Edits to a minibinder against a Flavobacteriales DUF6884 domain-containing protein

A phenylalanine on a strand marked the site on the target, a DUF6884 domain-containing protein from Flavobacteriales. Around it lay isoleucines and a helix bearing both acidic and basic side chains. All structures were predicted and every binding outcome was inferred from them, with nothing measured.

Target sequence: MLAYCTYCSAKKTHSEELLPAIDLYKSERITAVFNLAKTECRRFLILSGKLGVIEPYQKIDYYDHLLKPSEVDGHAELVASQLKEKKISQLVFFMNSITHDKNIKPYADCIIKAAAKSQISIEFRDAPFSD

Starting sequence of the 90-residue binder: NLDEEELERLIRELVSLLREMGIIEDMDYEKAKSYINALVFYFRQAAEDAEEFDRAAEDFLRLYKGLDEELIRRFVRLLRRYAEVKEASQ

Modelled complex:
């Protein structure tokens, strides 16, 4: 199964209640990729710095964690396991420019390493909107 | 044409190196080619020039423990050459 994927955002809705992931992250990029996935009848996943890959309607707690370079190997193992459990065989990862936001780099490292570990096809694309 | 022949030679060698490094052991050739193209895109997004491209590729490969440094250097040289030929052919 092919999935469209993009990373989480630092800008989040503050709530004491669990929220669907798509409602927690305040990002035009995430919303745009989700809408694109729906239009093309593709599954959609969000790469969280804390939880690995998550579904858009999965209810999650507020968190404040930026994926660090030292965490990439462990996080990639988690993500690879999740991709296998979800039966994903092909991933398209949407991202903004790393030269303009270096915080993206650990997420890109994580997803491409996870794709190799799970033996799935991966493609990168420019995201339709910037954060 | 000559660019297409060079691209095919480069990508075959790059796939062979990824397998030798143990990064894509069981990935079929078409998936391995997709992975190479994904690496080019990614390292371009991380870099403003060729030196930064090479450094990004080296940093990524050094996330894998125990890789032979000569294999890393050879892969990075070939990847940058592949990226350059591909860009010039478009």
């Amino acid at each position: 199964m092919l999935a469209y994927c993009t990373y989480c955002s630092a800008k989040k809705t503050h709530s004491e209640e669990l929220l669907p992931a798509i409602d927690l992250y305040k990002s035009e990029r995430i919303t745009a990729v989700f809408n694109l996935a729906k239009t093309e009848c593709r599954r959609f996943l969000i790469l969280s710095g804390k939880l690995g890959v998550i579904e858009p309607y999965q209810k999650i707690d507020y968190y404040d964690h930026l994926l660090k370079p030292s965490e990439v190997d462990g996080h990639a193992e988690l993500v690879a396991s999740q991709l296998k459990e979800k039966k994903i065989s092909q991933l398209v990862f949407f991202m903004n420019s790393i030269t303009h936001d270096k915080n993206i780099k650990p997420y890109a490292d994580c997803i491409i390493k996870a794709a190799a570990k799970s033996q799935i096809s991966i493609e990168f694309r420019d995201a339709p909107f910037s954060d | 044409n000559l660019d297409e022949e060079e691209l095919e030679r480069l990508i075959r060698e790059l796939v062979s190196l990824l397998r030798e490094m143990g990064i894509i052991e069981d990935m079929d050739y078409e998936k391995a080619k997709s992975y190479i193209n994904a690496l080019v895109f990614y390292f371009r997004q991380a870099a403003e020039d060729a030196e930064e491209f090479d450094r990004a590729a080296e940093d990524f490969l050094r996330l894998y423990k125990g890789l032979d440094e000569e294999l890393i250097r050879r892969f990075v040289r070939l990847l940058r050459r592949y990226a350059e030929v591909k860009e010039a052919s478009q």

Mutant 1. E25G removed a binder loop glutamate that had no steady contact with the target. This mutant was predicted to bind far more strongly than the starting design and became the running best. Gly25 only grazed target Gln119, but the backbones of binder Ile24 and Met27 gained hydrogen bonds to that residue. Glycine's flexibility may have let the loop settle against the target.

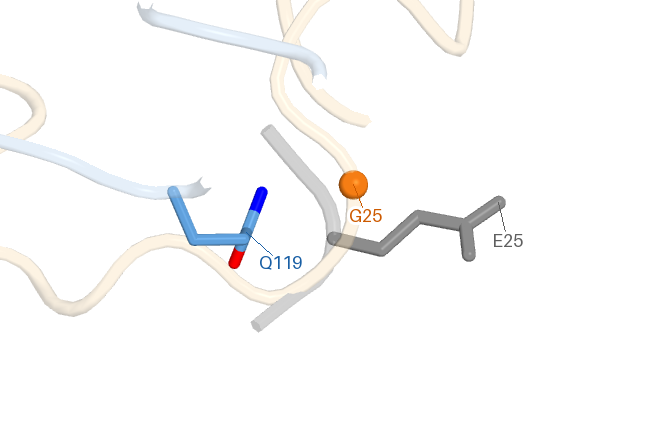
E25G beside target Gln119, with the old side chain in gray, the new residue in orange and the target in blue. The close-ups each come from a single predicted structure, whose polar contacts are dashed; a bond that most other predictions lack is treated as absent in the text.

Mutant 2. I23V and Y35L changed binder Ile23, which brushed target Ala116, and binder Tyr35 in helix 2, which lay against target Ile112, Ala116 and Ile122 and hydrogen-bonded to the Ile112 backbone. The computed outcome was positive for binding, and both edits were carried forward. Val23 remained peripheral, while Leu35 kept the packing on target Ala116 and Ile122. Leucine plausibly suited this nonpolar patch, although neither edit was isolated and the loop's new hydrogen bonds disappeared.

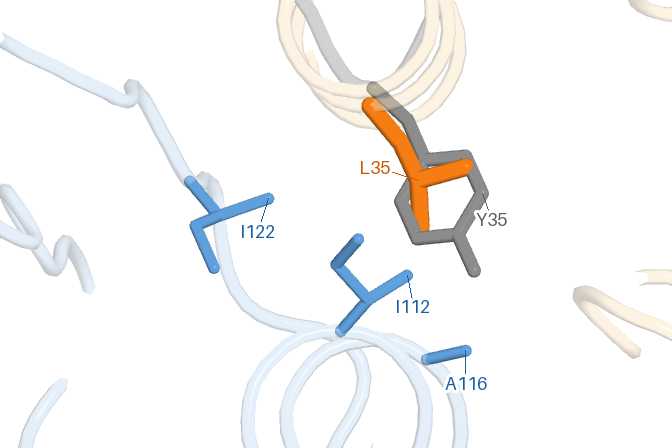
Y35L with target Ile112, Ala116 and Ile122.

Mutant 3. Y42H replaced a helix 2 tyrosine that contacted target Ile98, Ala108, Ile112 and Phe124 and hydrogen-bonded to Asp109. The swap left a weaker predicted binder and was discarded. His42 kept the hydrogen bond but no longer reached target Ile98. The smaller, more polar ring probably filled this hydrophobic space less well.

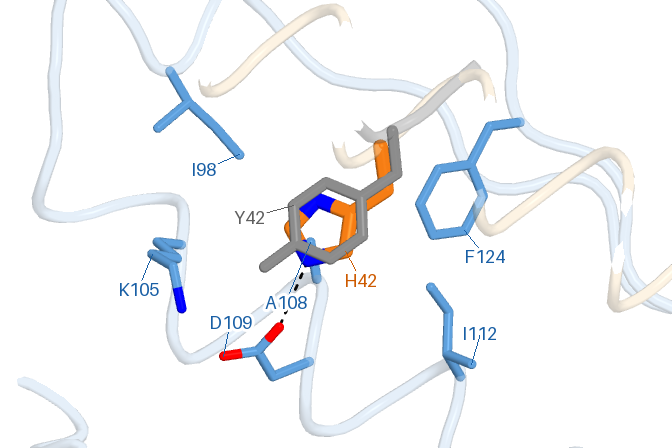
Y42H with target Ile98, Ala108, Asp109, Ile112 and Phe124.

Mutant 4. Q45W replaced a helix 2 glutamine that hydrogen-bonded to target Asp126. With this edit, predicted binding got worse, so Gln45 stayed. Trp45 spread over target Met95, Asn96, Ser97 and Asp126 but lacked the bond to the aspartate. Bulk at this largely polar edge apparently did not compensate.

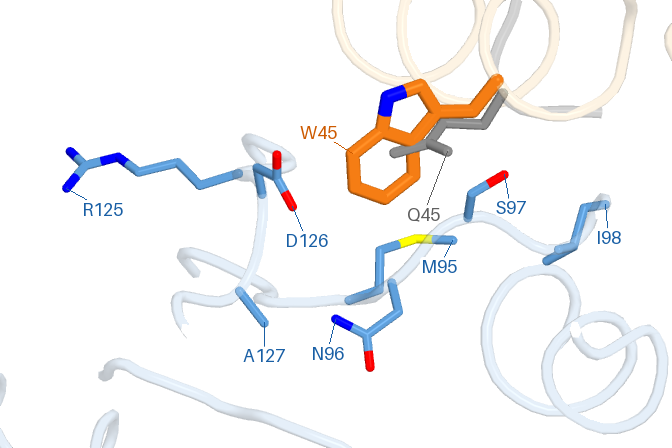
Q45W with target Met95, Asn96, Ser97 and Asp126.

Mutant 5. L35P and F41Y altered helix 2, where the leucine touched target Ala116 and Ile122 and the phenylalanine lay along target Phe124, Arg125 and Asp126. The pair was flagged as probably far looser than the running best in the prediction, and was dropped. Pro35 scarcely reached target Ile122, and Tyr41 traded packing on target Arg125 and Asp126 for a hydrogen bond to the latter. Proline may have strained the helix, but the two effects were not separated.

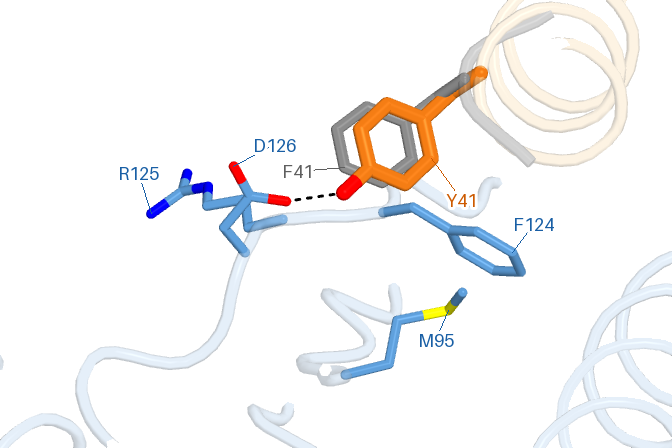
F41Y with target Phe124, Arg125 and Asp126.

Mutant 6. I24S and F41T shortened a loop isoleucine that grazed target Gln119 and the phenylalanine covering target Phe124 to Asp126. This mutant was predicted to bind more weakly and was set aside. Ser24 skimmed target Ala116, and Thr41 retained only target Phe124. Loss of the broad aromatic face was one likely contributor.

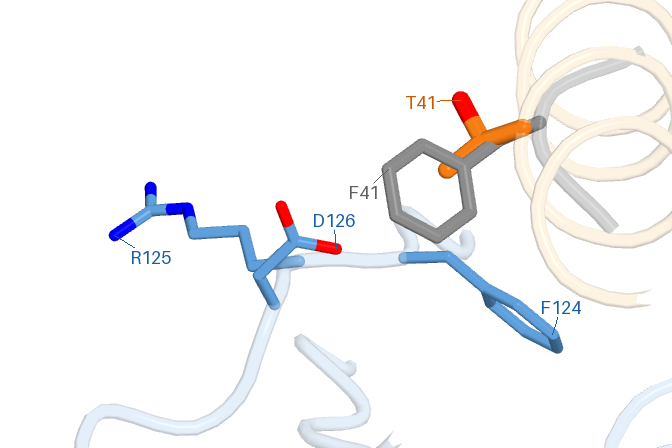
F41T with target Phe124, Arg125 and Asp126.

Mutant 7. F60D replaced a helix 3 phenylalanine resting on target Asp109, Ile112 and Lys113. The computed outcome was strongly negative for binding, and Phe60 was retained. Asp60 formed a salt bridge with target Lys105 but sat near the like charge of target Asp109. Repulsion and lost nonpolar packing probably outweighed the new ion pair.

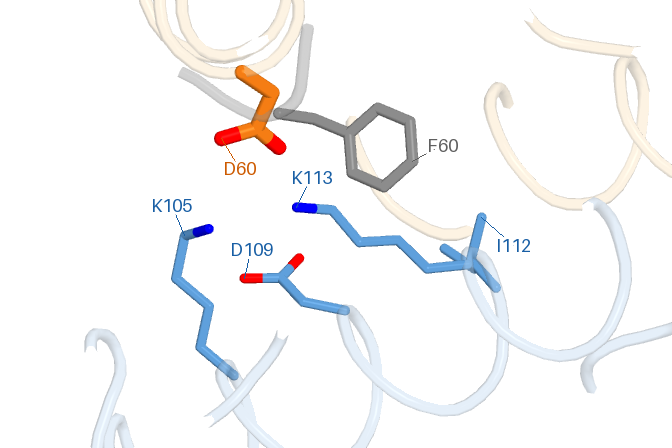
F60D with target Lys105, Asp109, Ile112 and Lys113.

Mutant 8. L63Q and Y64Q changed a helix 3 leucine touching target Asp109 and Lys113 and the following loop tyrosine, which also touched that lysine. Swapping in both glutamines gave a stronger predicted binder, which became the running best. Gln63 hydrogen-bonded to both target residues, whereas Gln64 made no steady contact. A neutral amide both donates and accepts hydrogen bonds, which likely suited these opposite charges.

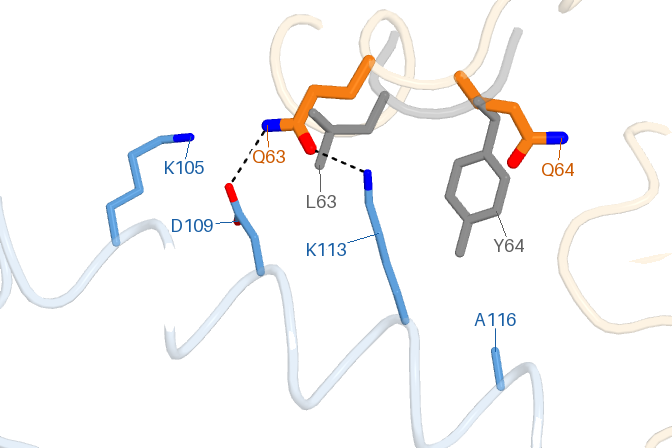
L63Q and Y64Q with target Asp109 and Lys113.

Mutant 9. F41Y and Q63L changed the ring along target Phe124 to Asp126 and the glutamine bridging target Asp109 and Lys113. Here, modelled binding got much worse, and neither edit was kept. Tyr41 hydrogen-bonded to the side chain and backbone of target Asp126, while Leu63 merely rested against target Asp109. The new bonds apparently did not make up for the lost bridge and altered packing.

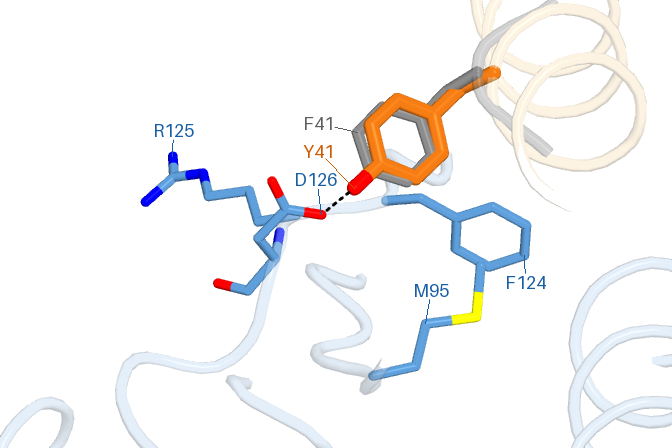
F41Y with target Met95, Phe124, Arg125 and Asp126.

Mutant 10. F41Y and Y42H changed adjacent binder rings, the first on target Phe124 to Asp126, the second among target Met95, Ile98, Ala108, Ile112 and Phe124. The prediction flagged the pair as probably much looser, and it was rejected. Tyr41 again bonded to target Asp126 but left Arg125, and His42 lost target Met95 and Ile98. The decline exceeded that of Y42H alone, hinting at a cost from F41Y, although the parent designs differed.

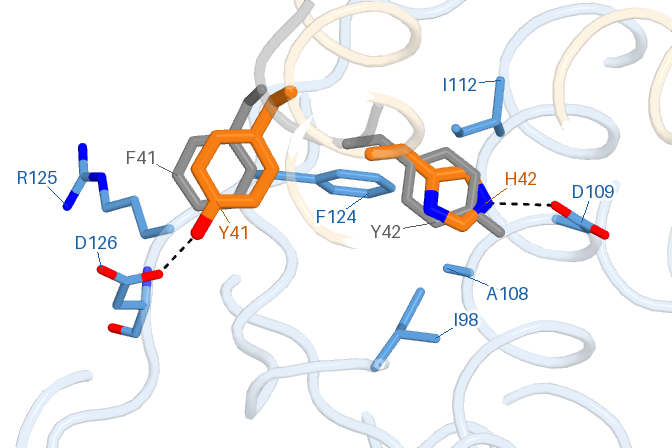
Y42H and F41Y with target Ile98, Asp109, Ile112, Phe124 and Asp126.

Mutant 11. F41I and Y42W replaced the same two rings, which shared target Phe124. This mutant was predicted to bind far more weakly and was not kept. Ile41 touched only target Phe124, while Trp42 preserved the tyrosine's packing but lost its hydrogen bond to the target Lys105 backbone. Reduced strand coverage, the bulkier indole or both may have been responsible.

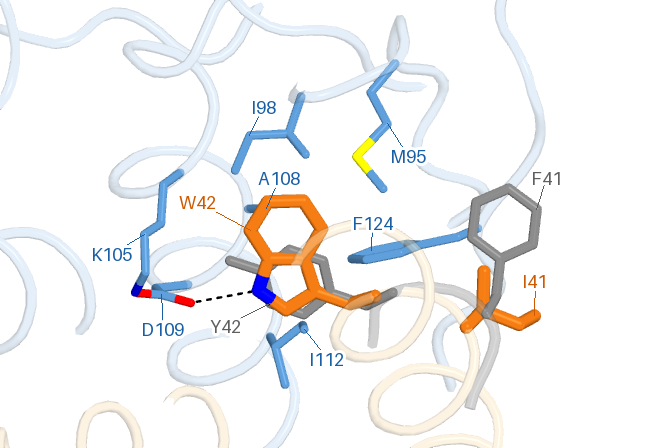
Y42W and F41I with target Met95, Ile98, Lys105, Ile112 and Phe124.

Mutant 12. Q63L alone reverted the glutamine bonded to target Asp109 and Lys113. The computed outcome was negative for binding, so Gln63 stayed. Leu63 touched both target residues without hydrogen bonding. This supported a contribution from L63Q in mutant 8 and suggested that F41Y had deepened the loss in mutant 9.

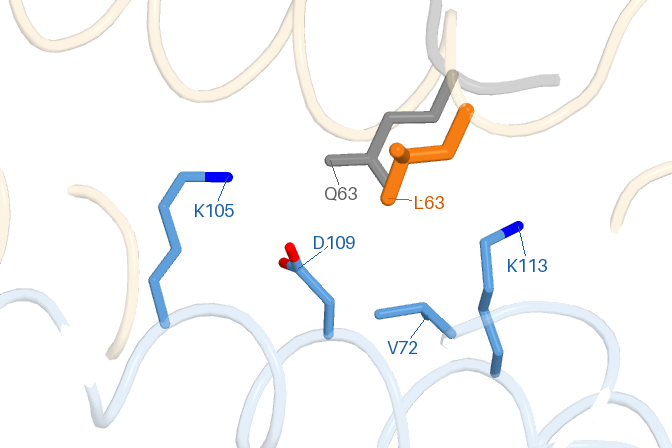
Q63L with target Asp109 and Lys113.

Mutant 13. M27Q and F60Y changed a loop methionine lying on target Ala116 and Gln119 and the ring on target Asp109, Ile112 and Lys113. The swaps left a much weaker predicted binder and were discarded. Gln27 hydrogen-bonded to the backbone of target Ala115 and Ser118, and Tyr60 lost target Asp109. Either edit may have added polarity where nonpolar packing served better.

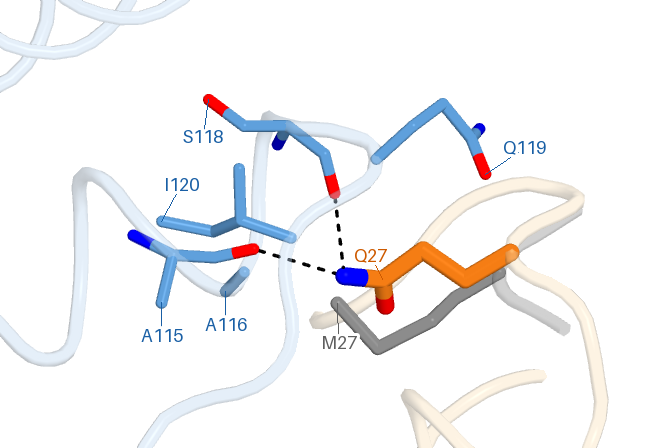
M27Q with target Ala115, Ala116, Ser118 and Gln119.

Mutant 14. S34V and Q63Y replaced a helix 2 serine, hydrogen-bonded to target Ser121 and the Ile122 backbone, and the glutamine bonded to target Asp109 and Lys113. Predicted binding fell sharply, and the running best stood. Val34 only brushed the target strand, and Tyr63 leaned on target Pro69 and Lys113. Both positions lost their hydrogen bonds, a likely cost that could not be apportioned.

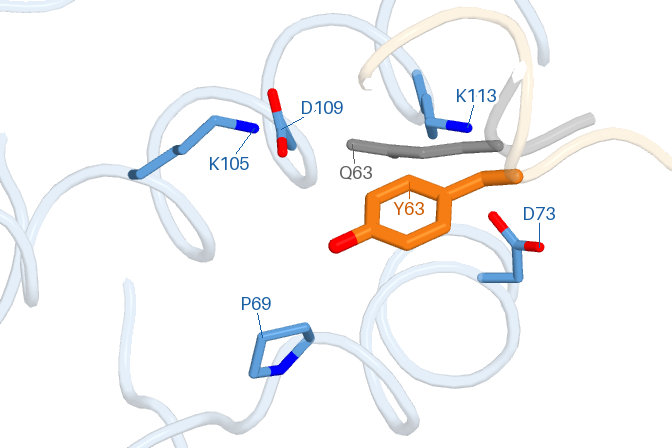
Q63Y with target Pro69, Asp109 and Lys113.

Mutant 15. Q63E placed a charge on the side chain linking target Asp109 and Lys113. It was flagged as probably looser in the prediction and was dropped. Glu63 formed a salt bridge with target Lys113 but lay close to target Asp109. With shape nearly unchanged, repulsion and the missing hydrogen-bond donor were the likely causes.

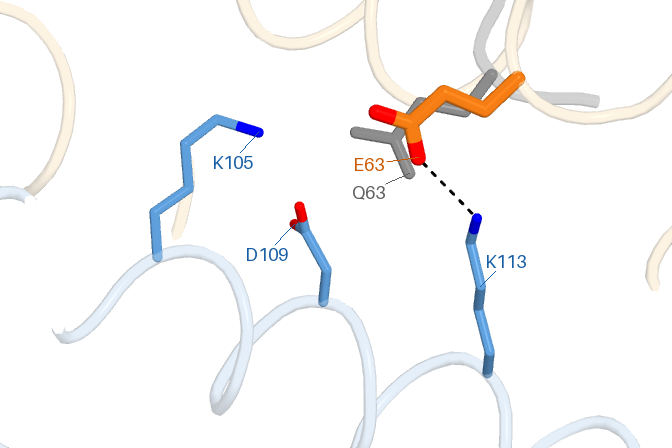
Q63E with target Lys105, Asp109 and Lys113.

Mutant 16. F60H exchanged the ring resting on target Asp109, Ile112 and Lys113. This mutant was predicted to bind far more weakly and was set aside. His60 kept these contacts and added a hydrogen bond to target Asp109, so the contacts did not explain the result. A need for a nonpolar ring would fit all the replacements tried here.

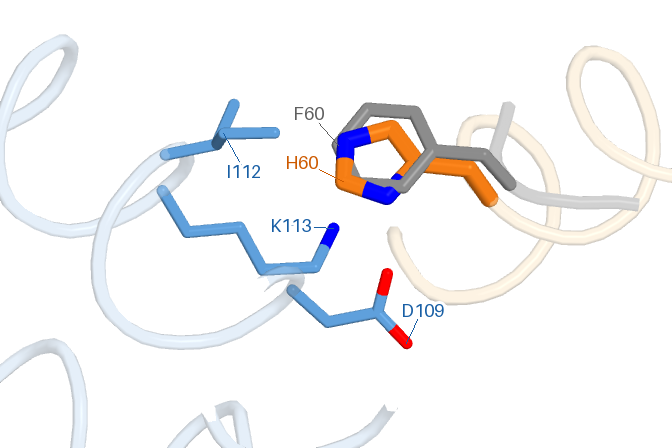
F60H with target Asp109, Ile112 and Lys113.

Mutant 17. A38L enlarged a helix 2 alanine that touched target Ile122. The computed outcome was about flat for binding, and Ala38 was retained. Leu38 also reached target Phe124, but binder Lys31 and Ser34 lost hydrogen bonds to the target Gln119 backbone and Ser121, respectively. These changes may have cancelled out.

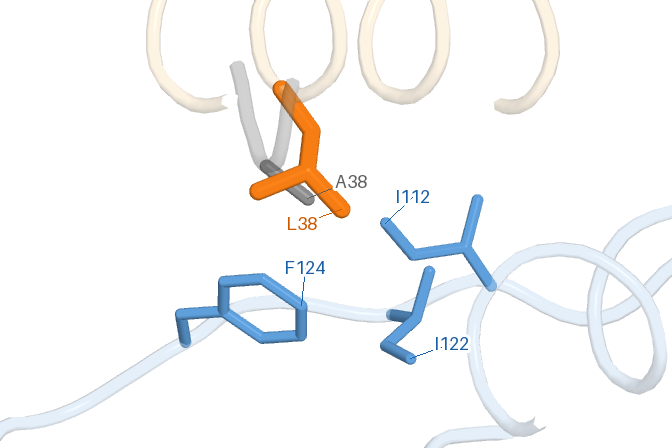
A38L with target Ile112, Ile122 and Phe124.

The best design overall was mutant 8, carrying I23V, E25G, Y35L, L63Q and Y64Q. It was predicted to bind far more strongly than the start, with a confidently modelled interface.

Final sequence: NLDEEELERLIRELVSLLREMGVIGDMDYEKAKSLINALVFYFRQAAEDAEEFDRAAEDFLRQQKGLDEELIRRFVRLLRRYAEVKEASQ

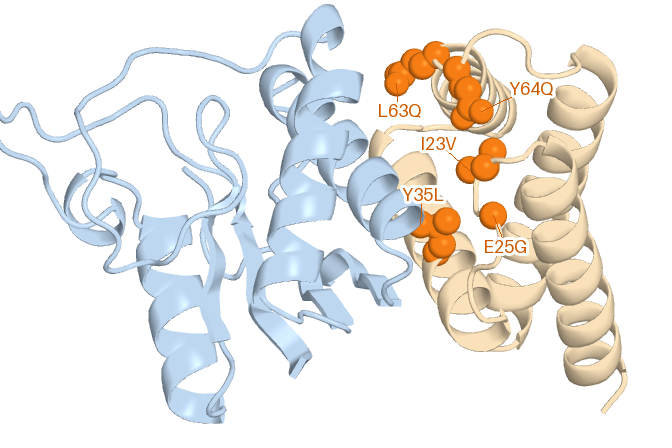
The final complex, with the target in pale blue, the binder in pale orange and side chains that differ from the start as orange spheres.

The predictions favored an aromatic core on the binder: Phe41 along target Phe124 to Asp126, Tyr42 among target Met95, Ile98 and Ile112 with a hydrogen bond to Asp109, and Phe60 over target Ile112 and Lys113. Around this core they favored a flexible glycine at binder position 25 and a neutral amide at position 63, between target Asp109 and Lys113. Keeping the binder's small, hydrogen-bonding Ser34 and nonpolar Met27, and adopting Val23 and Leu35, had support only from paired edits, while position 38 tolerated leucine. The predictions disfavored polar replacements of binder Phe60, acids near target Asp109, histidine at binder position 42 and tryptophan at 45. They also disfavored every pair that replaced binder Phe41, including the one that put proline in helix 2. An added hydrogen bond or salt bridge did not by itself signal stronger predicted binding.